The target was the HTH-type transcriptional regulator MT1864/Rv1816-like C-terminal domain-containing protein from Actinomycetes.

Target sequence: MVAHVLDELADRVAAALAGRAGKDALVAFATAYREFAKAHPGRYAATQPRLDPQKATPEVVAAGRRHAELTRAILRGYGVPESEQTPAVRLLSSTFHGYVTLEIAGGFAHTGDVDASWSRILDALDVTLRNWPTD

Starting nanobody, numbered sequentially like the target: QVQLQESGGGLVQAGGSLRLSCAASGSIGDGDWMGWYRQAPGKEREFVAAINSGGITYYADSVKGRFTISRDNAKNTVYLQMNSLKPEDTAVYYCAVVVREWYIDAYWGQGTQVTVSS

Co-folded model of the target and the binder:
């Protein structure tokens, strides 16, 4: 169940990343993630349970690793060192999850430009990742 | 990368006891879980017990009251005391570190055989 959803998201992300690097890869990843969450909010929610060691089946772990490998490839392209991969992954996951969750729940339901603010967040992430501490 | 080394498996009579140990090398973060999973022939790997660095524990219903998990944070070592063993407990026991970055992930040891004869 969760493994199939994670694999579908990884397929969409991988397709979006083909031939892209740097900011283009970040934007492609972010767009695919957001579009999936908006189009399939129930399936998206199923991927977000709190950490439960009882649910660490080989199938779920393998599916999650596909997503992690795609994410870490983007970060290595930015030059983020291996020792810094975890906090950088957490920056991305928290930002994307927080935004799409609020967006799906109607938290931006006024005339504000939701796409423009998303774009500005990606610009800020690009700057942050380009300047991530080395070492 | 986390590397895991299990020990303590073996052959034991029903009603007996065994103590499994698993030492982890490499980085284990605060809030990460260490635990034990098992796989009997022809069956899927199933959860047995887990403990985090703060001492919070989970047990599978099938082992509650018989198995006790404990952890020595200074040695990055987890222990599984298995009492009142039954033939149904026969399996390869895998040590694991369970984490979450974006999604749940786990690092597995090589496994240690536990065989409980009737």
């Amino acid at each position: 169940m969760v493994a199939h959803v994670l694999d579908e998201l990884a397929d969409r992300v991988a397709a979006a990343l083909a031939g892209r690097a740097g900011k283009d890869a970040l934007v492609a990843f972010a767009t695919a993630y957001r579009e999936f969450a908006k189009a399939h909010p129930g399936r998206y929610a199923a991927t977000q349970p709190r950490l439960d060691p009882q649910k660490a089946t080989p199938e779920v772990v393998a599916a999650g690793r596909r997503h992690a490998e795609l994410t870490r490839a983007i970060l290595r392209g930015y030059g983020v060192p291996e020792s810094e991969q975890t906090p950088a992954v957490r920056l991305l996951s928290s930002t994307f999850h927080g935004y799409v969750t609020l967006e799906i729940a109607g938290g931006f339901a006024h005339t504000g430009d939701v796409d423009a603010s998303w774009s500005r967040i990606l610009d800020a992430l690009d700057v942050t990742l380009r300047n991530w501490p080395t070492d | 990368q986390v590397q895991l080394q299990e020990s303590g498996g073996g052959l034991v009579q029903a009603g007996g006891s065994l103590r499994l140990s698993c030492a982890a090398s490499g980085s284990i973060g605060d809030g990460d879980w260490m635990g034990w999973y098992r796989q009997a022939p022809g069956k899927e790997r199933e959860f047995v017990a887990a403990i985090n660095s703060g001492g919070i524990t989970y047990y599978a219903d099938s082992v509650k009251g018989r198995f006790t998990i404990s952890r020595d944070n200074a040695k990055n070592t987890v222990y599984l005391q298995m009492n009142s063993l039954k033939p149904e407990d026969t399996a390869v026991y895998y040590c694991a570190v369970v984490v979450r970055e974006w999604y749940i992930d786990a690092y597995w040891g090589q496994g240690t055989q536990v065989t409980v004869s009737s």

All structures and effects on binding described here are computed estimates, presumably reasonable but not measured.

## Step 1: W33→Y + I104→M

The modelled interface improved with W33→Y + I104→M, and this pair became part of the working design. In CDR1, the smaller ring still rested against target L51 and P53. In CDR3, methionine kept isoleucine's contacts with target L51 and A56 and also reached K55. Its longer, flexible chain may have suited this loop, although neither substitution could be credited separately.

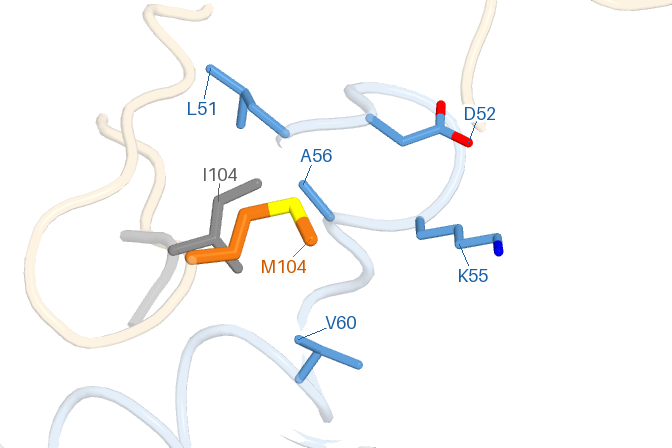
I104→M beside target L51, K55 and A56, with the old side chain gray, the new one orange and target residues blue. Only one of the repeated predictions is pictured each time, with dashes for its possible hydrogen bonds; the description keeps to bonds found in a majority of the models.

## Step 2: W102→Y + D105→E

Predicted affinity was far lower after W102→Y + D105→E, both in CDR3. Tryptophan had occupied a largely hydrophobic pocket formed by target F29, Y33, T71, L92, S93 and F96, with a hydrogen bond to Y33. Tyrosine touched only Y33 and S93 and lacked that bond. Binder position 105 also lost its salt bridge to target R65 and merely grazed V61. Either loss could have contributed, and the pair was dropped.

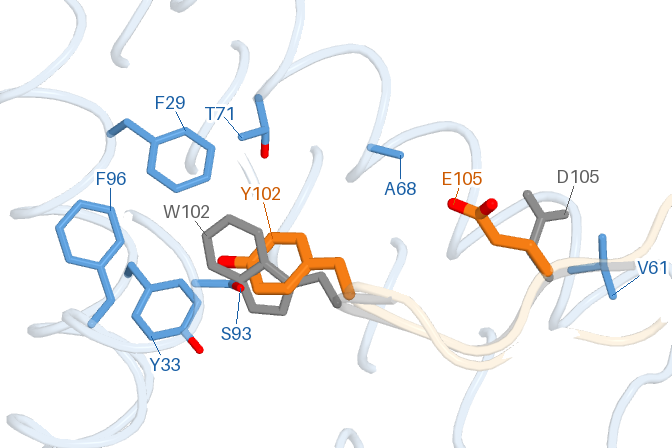
W102→Y + D105→E with target F29, Y33, V61, S93 and F96.

## Step 3: Y58→Q

The CDR2 substitution Y58→Q left predicted affinity about the same. Tyrosine had lain against target D52, P53 and Q54, whereas glutamine touched P53 and hydrogen-bonded to Q54. The polar bond perhaps offset the lost ring surface. Tyrosine was retained.

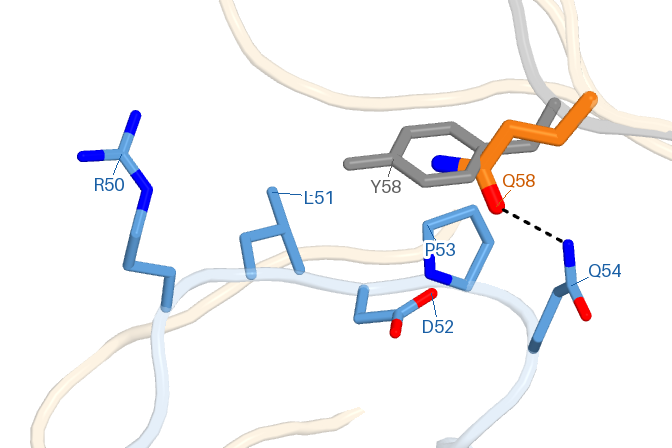
Y58→Q beside target D52, P53 and Q54.

## Step 4: Y107→F

The calculation was indifferent to Y107→F, which was not kept. Both rings only brushed target R65, so the hydroxyl at this CDR3 position apparently contributed little.

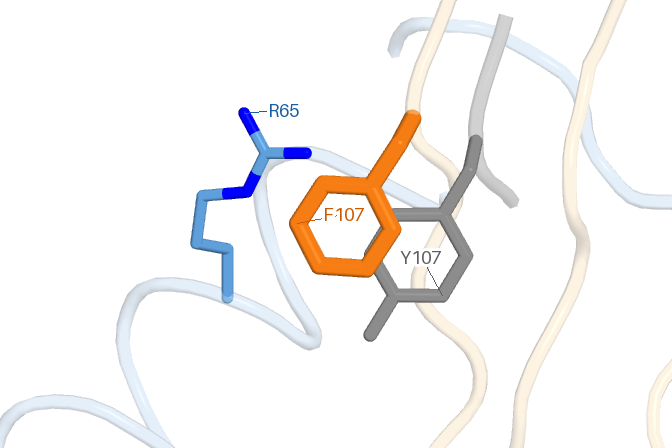
Y107→F near target R65.

## Step 5: Y59→S

With Y59→S, the modelled interface was essentially unchanged. This CDR2 residue had only marginal contact with target Q54 before and after, so removing its ring probably sacrificed little. The working design stayed as it was.

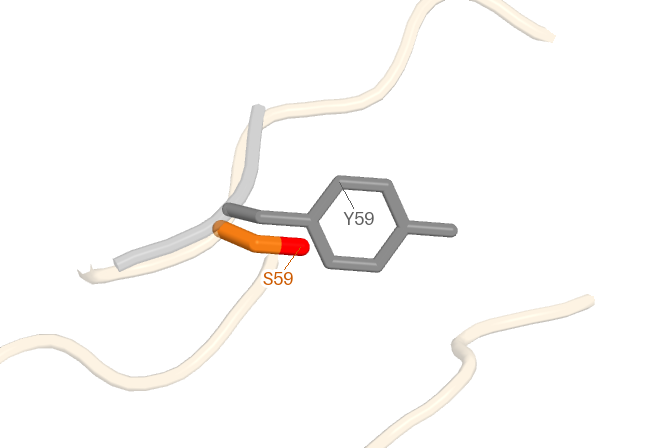
Y59→S, with no target residue close enough to be drawn.

## Step 6: Y59→F

Y59→F was also neutral in the calculation and was set aside. Phenylalanine skimmed target Q54 just as tyrosine and serine had, consistent with a position at the fringe of the interface.

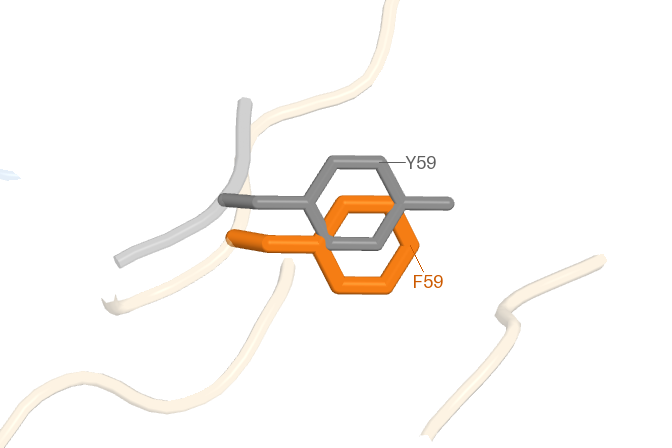
Y59→F, with no target residue near enough to appear.

## Step 7: R100→F

The calculation disfavored R100→F in CDR3. Arginine had hydrogen-bonded to target Q48 and the backbone of P49 while lying against Q48 and L51. Phenylalanine, which has no side-chain donor, kept only the L51 contact, and binder E101 lost its salt bridge to target R90. The missing polar bonds probably outweighed small packing gains elsewhere, and arginine stayed.

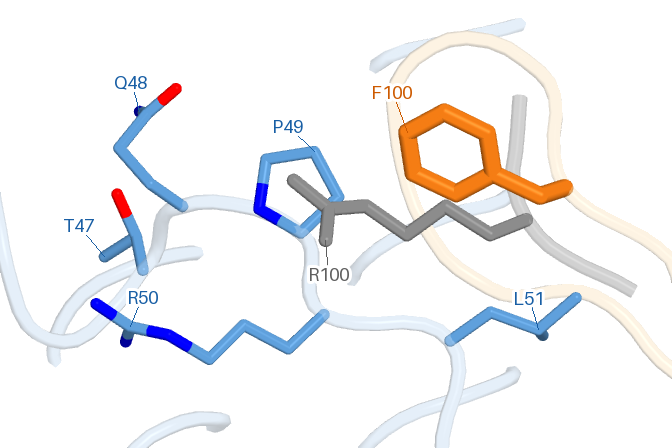
R100→F beside target Q48, P49 and L51.

## Step 8: W102→Y + D105→Y

The modelled interface deteriorated with W102→Y + D105→Y, and the pair was discarded. Binder Y102 reached target F29, Y33 and S93, but lost T71, L92, F96 and the hydrogen bond. Binder Y105 traded the salt bridge for contact along target G64, R65 and A68. Poor filling of the pocket was a plausible cause shared with step 2, though position 105 had changed both times.

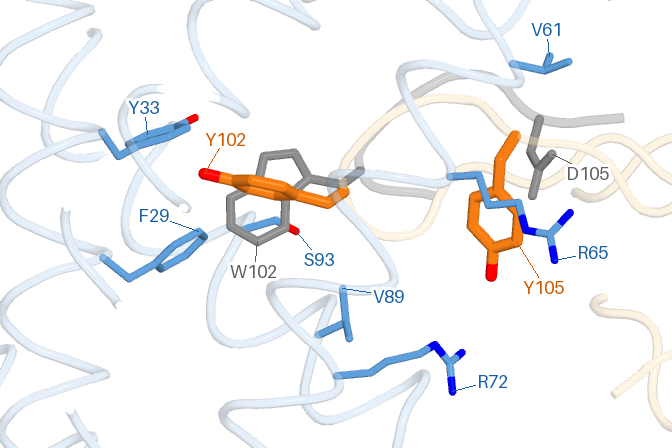
W102→Y + D105→Y with target F29, Y33, R65 and S93.

## Step 9: Y103→F

Predicted affinity was higher with Y103→F, which entered the working design. The CDR3 ring kept target L6 and H67, left G64, and gained L9 and T47. Without its hydroxyl, it may have settled more easily beside the leucines.

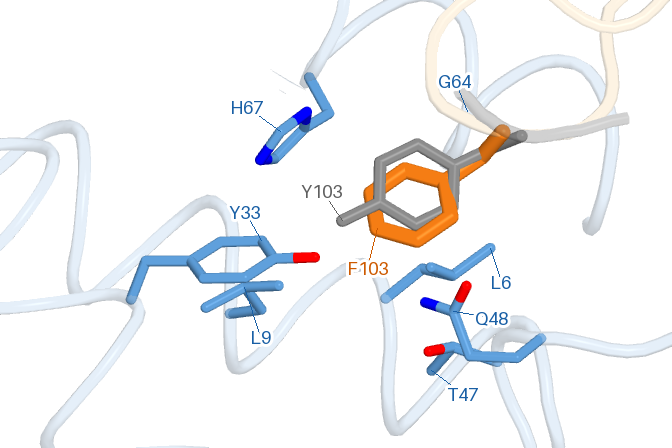
Y103→F among target L6, L9, T47, G64 and H67.

## Step 10: D105→E

On its own, D105→E was favored by the calculation and carried forward. Glutamate lay against target G64 and R65 but did not form aspartate's salt bridge, which was evidently dispensable. Elsewhere, binder E101 regained its salt bridge to target R90 and framework W108 met target V61, while a few other contacts disappeared. The benefit may therefore have come from a small shift of the loop. This result also pointed to W102→Y as the likelier problem in step 2, although the background had since changed.

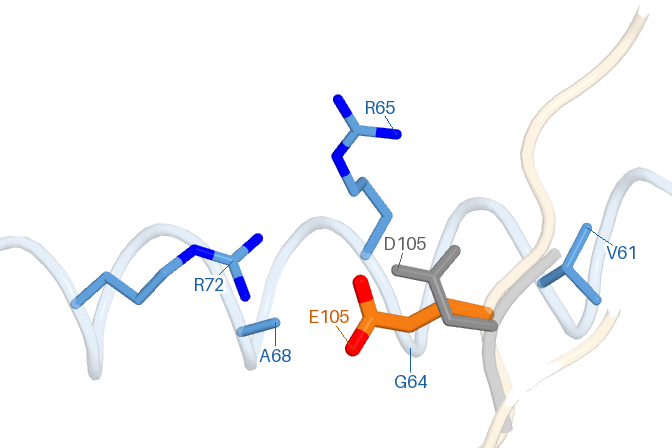
D105→E beside target V61, G64 and R65.

## Step 11: Y33→S

Substituting Y33→S in the binder lowered predicted affinity, so tyrosine remained. Serine still touched target P53 but no longer reached L51, and the contacts of binder Y37 with target A56 and binder E105 with target G64 also vanished. A bulky side chain seemed necessary to cover the nonpolar surface of L51 and P53.

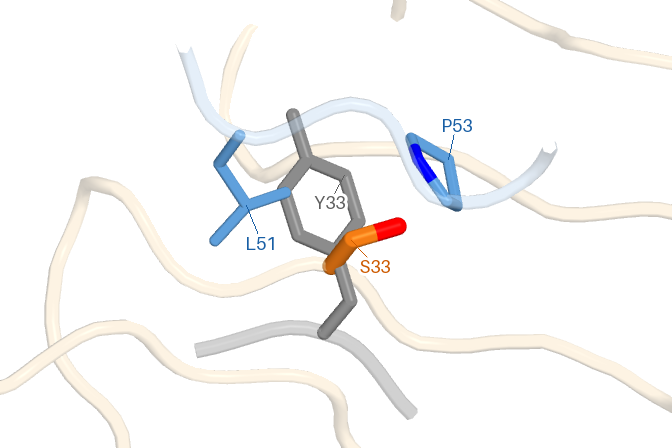
Binder Y33→S beside target L51 and P53.

## Step 12: Y58→H + E105→T

Y58→H + E105→T made little difference to predicted affinity and was not adopted. Histidine preserved tyrosine's contacts with target P53 and Q54. Threonine stayed against target G64 and hydrogen-bonded to the backbone of V61 and R65. Position 105 thus appeared not to require a negative charge, though the two substitutions might have offset each other.

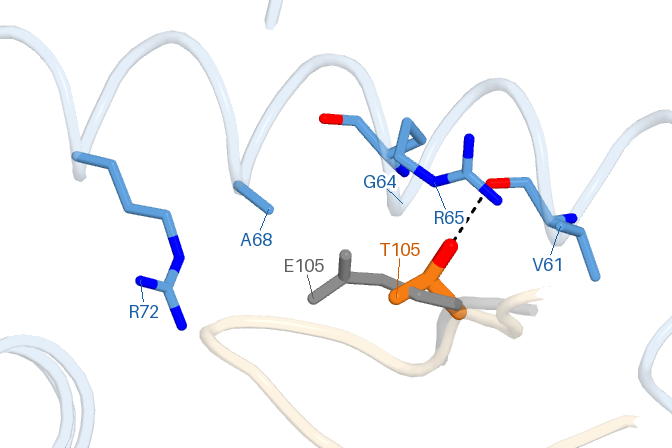
E105→T beside target V61, G64 and R65.

## Step 13: G31→N + F103→Y

The calculation neither favored nor disfavored G31→N + F103→Y, and the working design was left alone. In CDR1, asparagine grazed target L51 as glycine had. Tyrosine at 103 kept target L6, T47 and H67 but lost L9. The contacts did not explain why reversing step 9 carried no clear cost. Phenylalanine's advantage may have depended on the surrounding sequence, including N31.

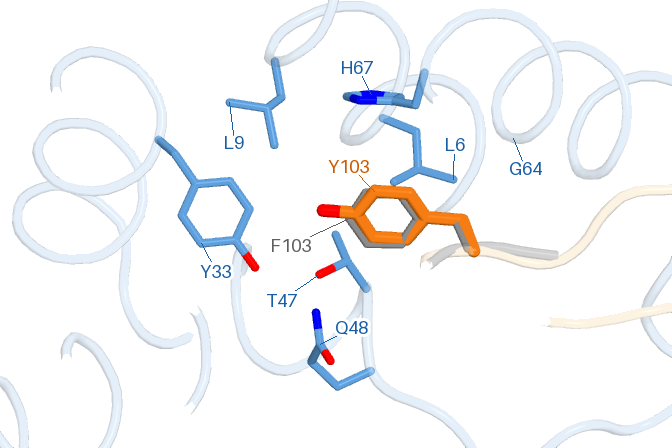
F103→Y among target L6, L9, T47 and H67.

## Step 14: W102→F

W102→F was disfavored by the calculation and rejected. Phenylalanine preserved most of the pocket contacts and added target V89, but lost H67 and the hydrogen bond to target Y33. This single substitution suggested that an aromatic ring alone was insufficient. The pocket appeared to prefer tryptophan's larger surface and ring NH, which also fitted both results with tyrosine.

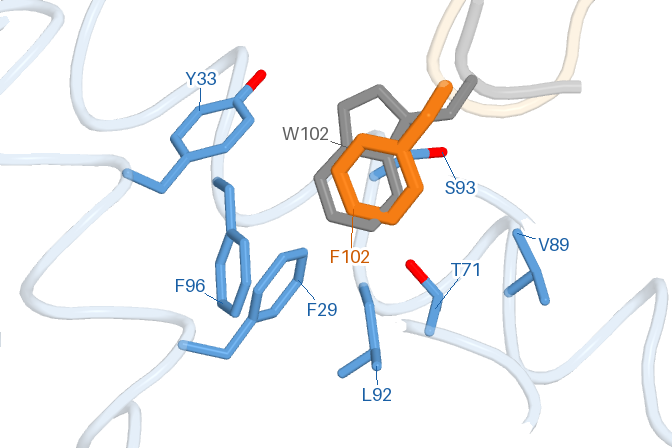
W102→F among target F29, Y33, T71, V89, L92, S93 and F96.

## Step 15: R100→L + F103→S

Predicted affinity fell sharply with R100→L + F103→S, and the pair was abandoned. The binder could no longer be placed reliably, so its new contacts were unknown. Arginine had been hydrogen-bonding to the backbone of target T47 and P49, and phenylalanine had nestled against L6, L9, T47 and H67. Leucine could not supply those bonds, nor serine that bulk, so the pair probably removed two anchors at once.

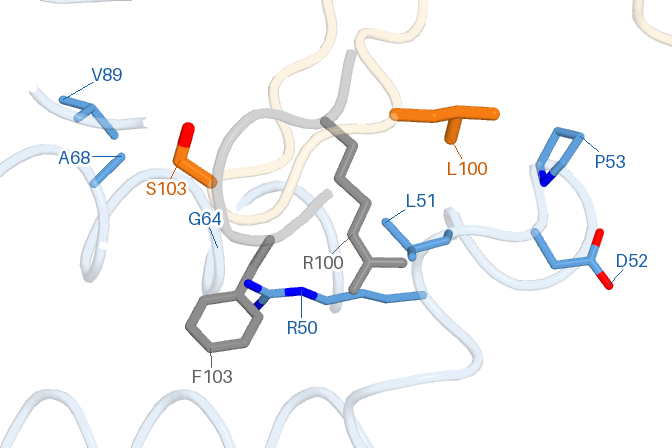
R100→L + F103→S with target R50, L51, P53, G64 and A68.

## Step 16: V99→F

The modelled interface improved after V99→F in CDR3, and the substitution joined the working design. Both side chains made only glancing contact with target L51, and binder R100 lost its own contact with that residue. The contacts did not account for the gain, though an effect on loop shape was possible.

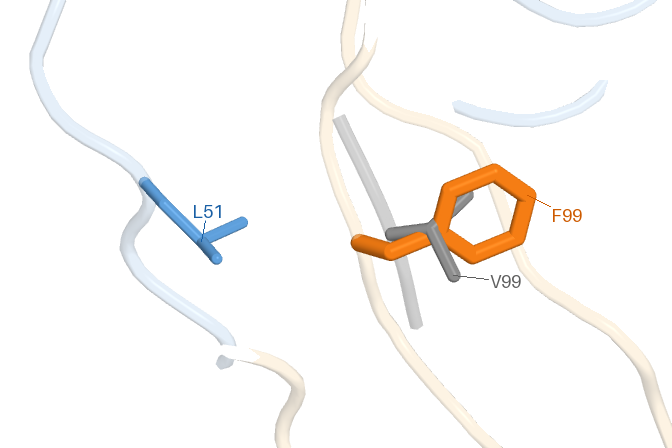
V99→F near target L51.

## Step 17: Y58→R + Y107→V

Predicted affinity held roughly steady with Y58→R + Y107→V, which was not retained. Arginine kept target P53 but lost Q54, and valine gave up tyrosine's faint contact with target R65. Binder E101 switched its salt bridge from target R90 to R72 and hydrogen-bonded to T86. Neither tyrosine appeared essential.

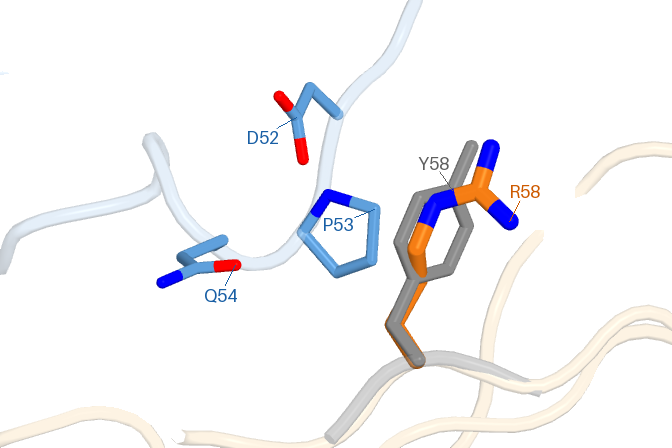
Y58→R beside target D52, P53 and Q54.

## The final design and the target's preferences

The best design was that of step 16, carrying W33→Y + V99→F + Y103→F + I104→M + D105→E. Its predicted affinity was far higher than that of the starting nanobody, and its interface was modelled with confidence.

Final sequence: QVQLQESGGGLVQAGGSLRLSCAASGSIGDGDYMGWYRQAPGKEREFVAAINSGGITYYADSVKGRFTISRDNAKNTVYLQMNSLKPEDTAVYYCAVVFREWFMEAYWGQGTQVTVSS

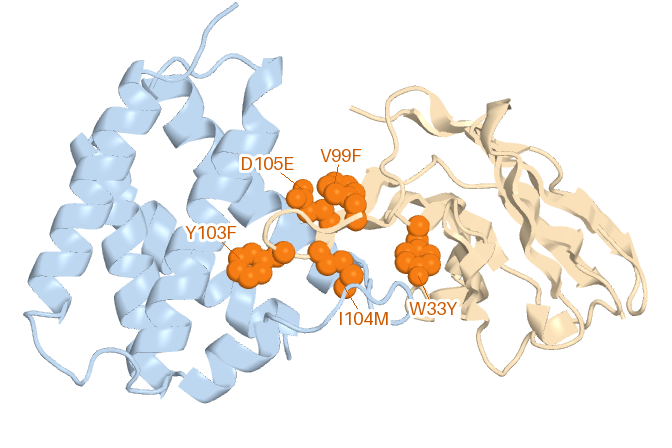
The final complex, with the target pale blue, the binder pale orange and side chains that differ from the start as orange spheres.

The predictions favor a binder anchored through CDR3. Tryptophan at 102 fills the pocket between the target's helices and hydrogen-bonds to target Y33. Arginine at 100 supplies donors to the loop around target Q48 and P49. An aromatic ring at 103, with phenylalanine preferred in the direct comparison, lies against target L6 and H67. Beside these anchors, binder E101 can pair with target R90 or R72, while glutamate at 105 is favored over aspartate, with threonine a possible alternative. Phenylalanine at 99 is also favored, for unclear reasons.

The target loop from L51 to A56 appears to want bulky cover, provided by binder Y33 and M104 together with framework Y37 and F47, which were never varied. Binder positions 58, 59 and 107 tolerated the substitutions tried. The predictions argue against a smaller ring at 102, a nonpolar residue at 100 (especially together with loss of the ring at 103), and a small side chain at binder position 33.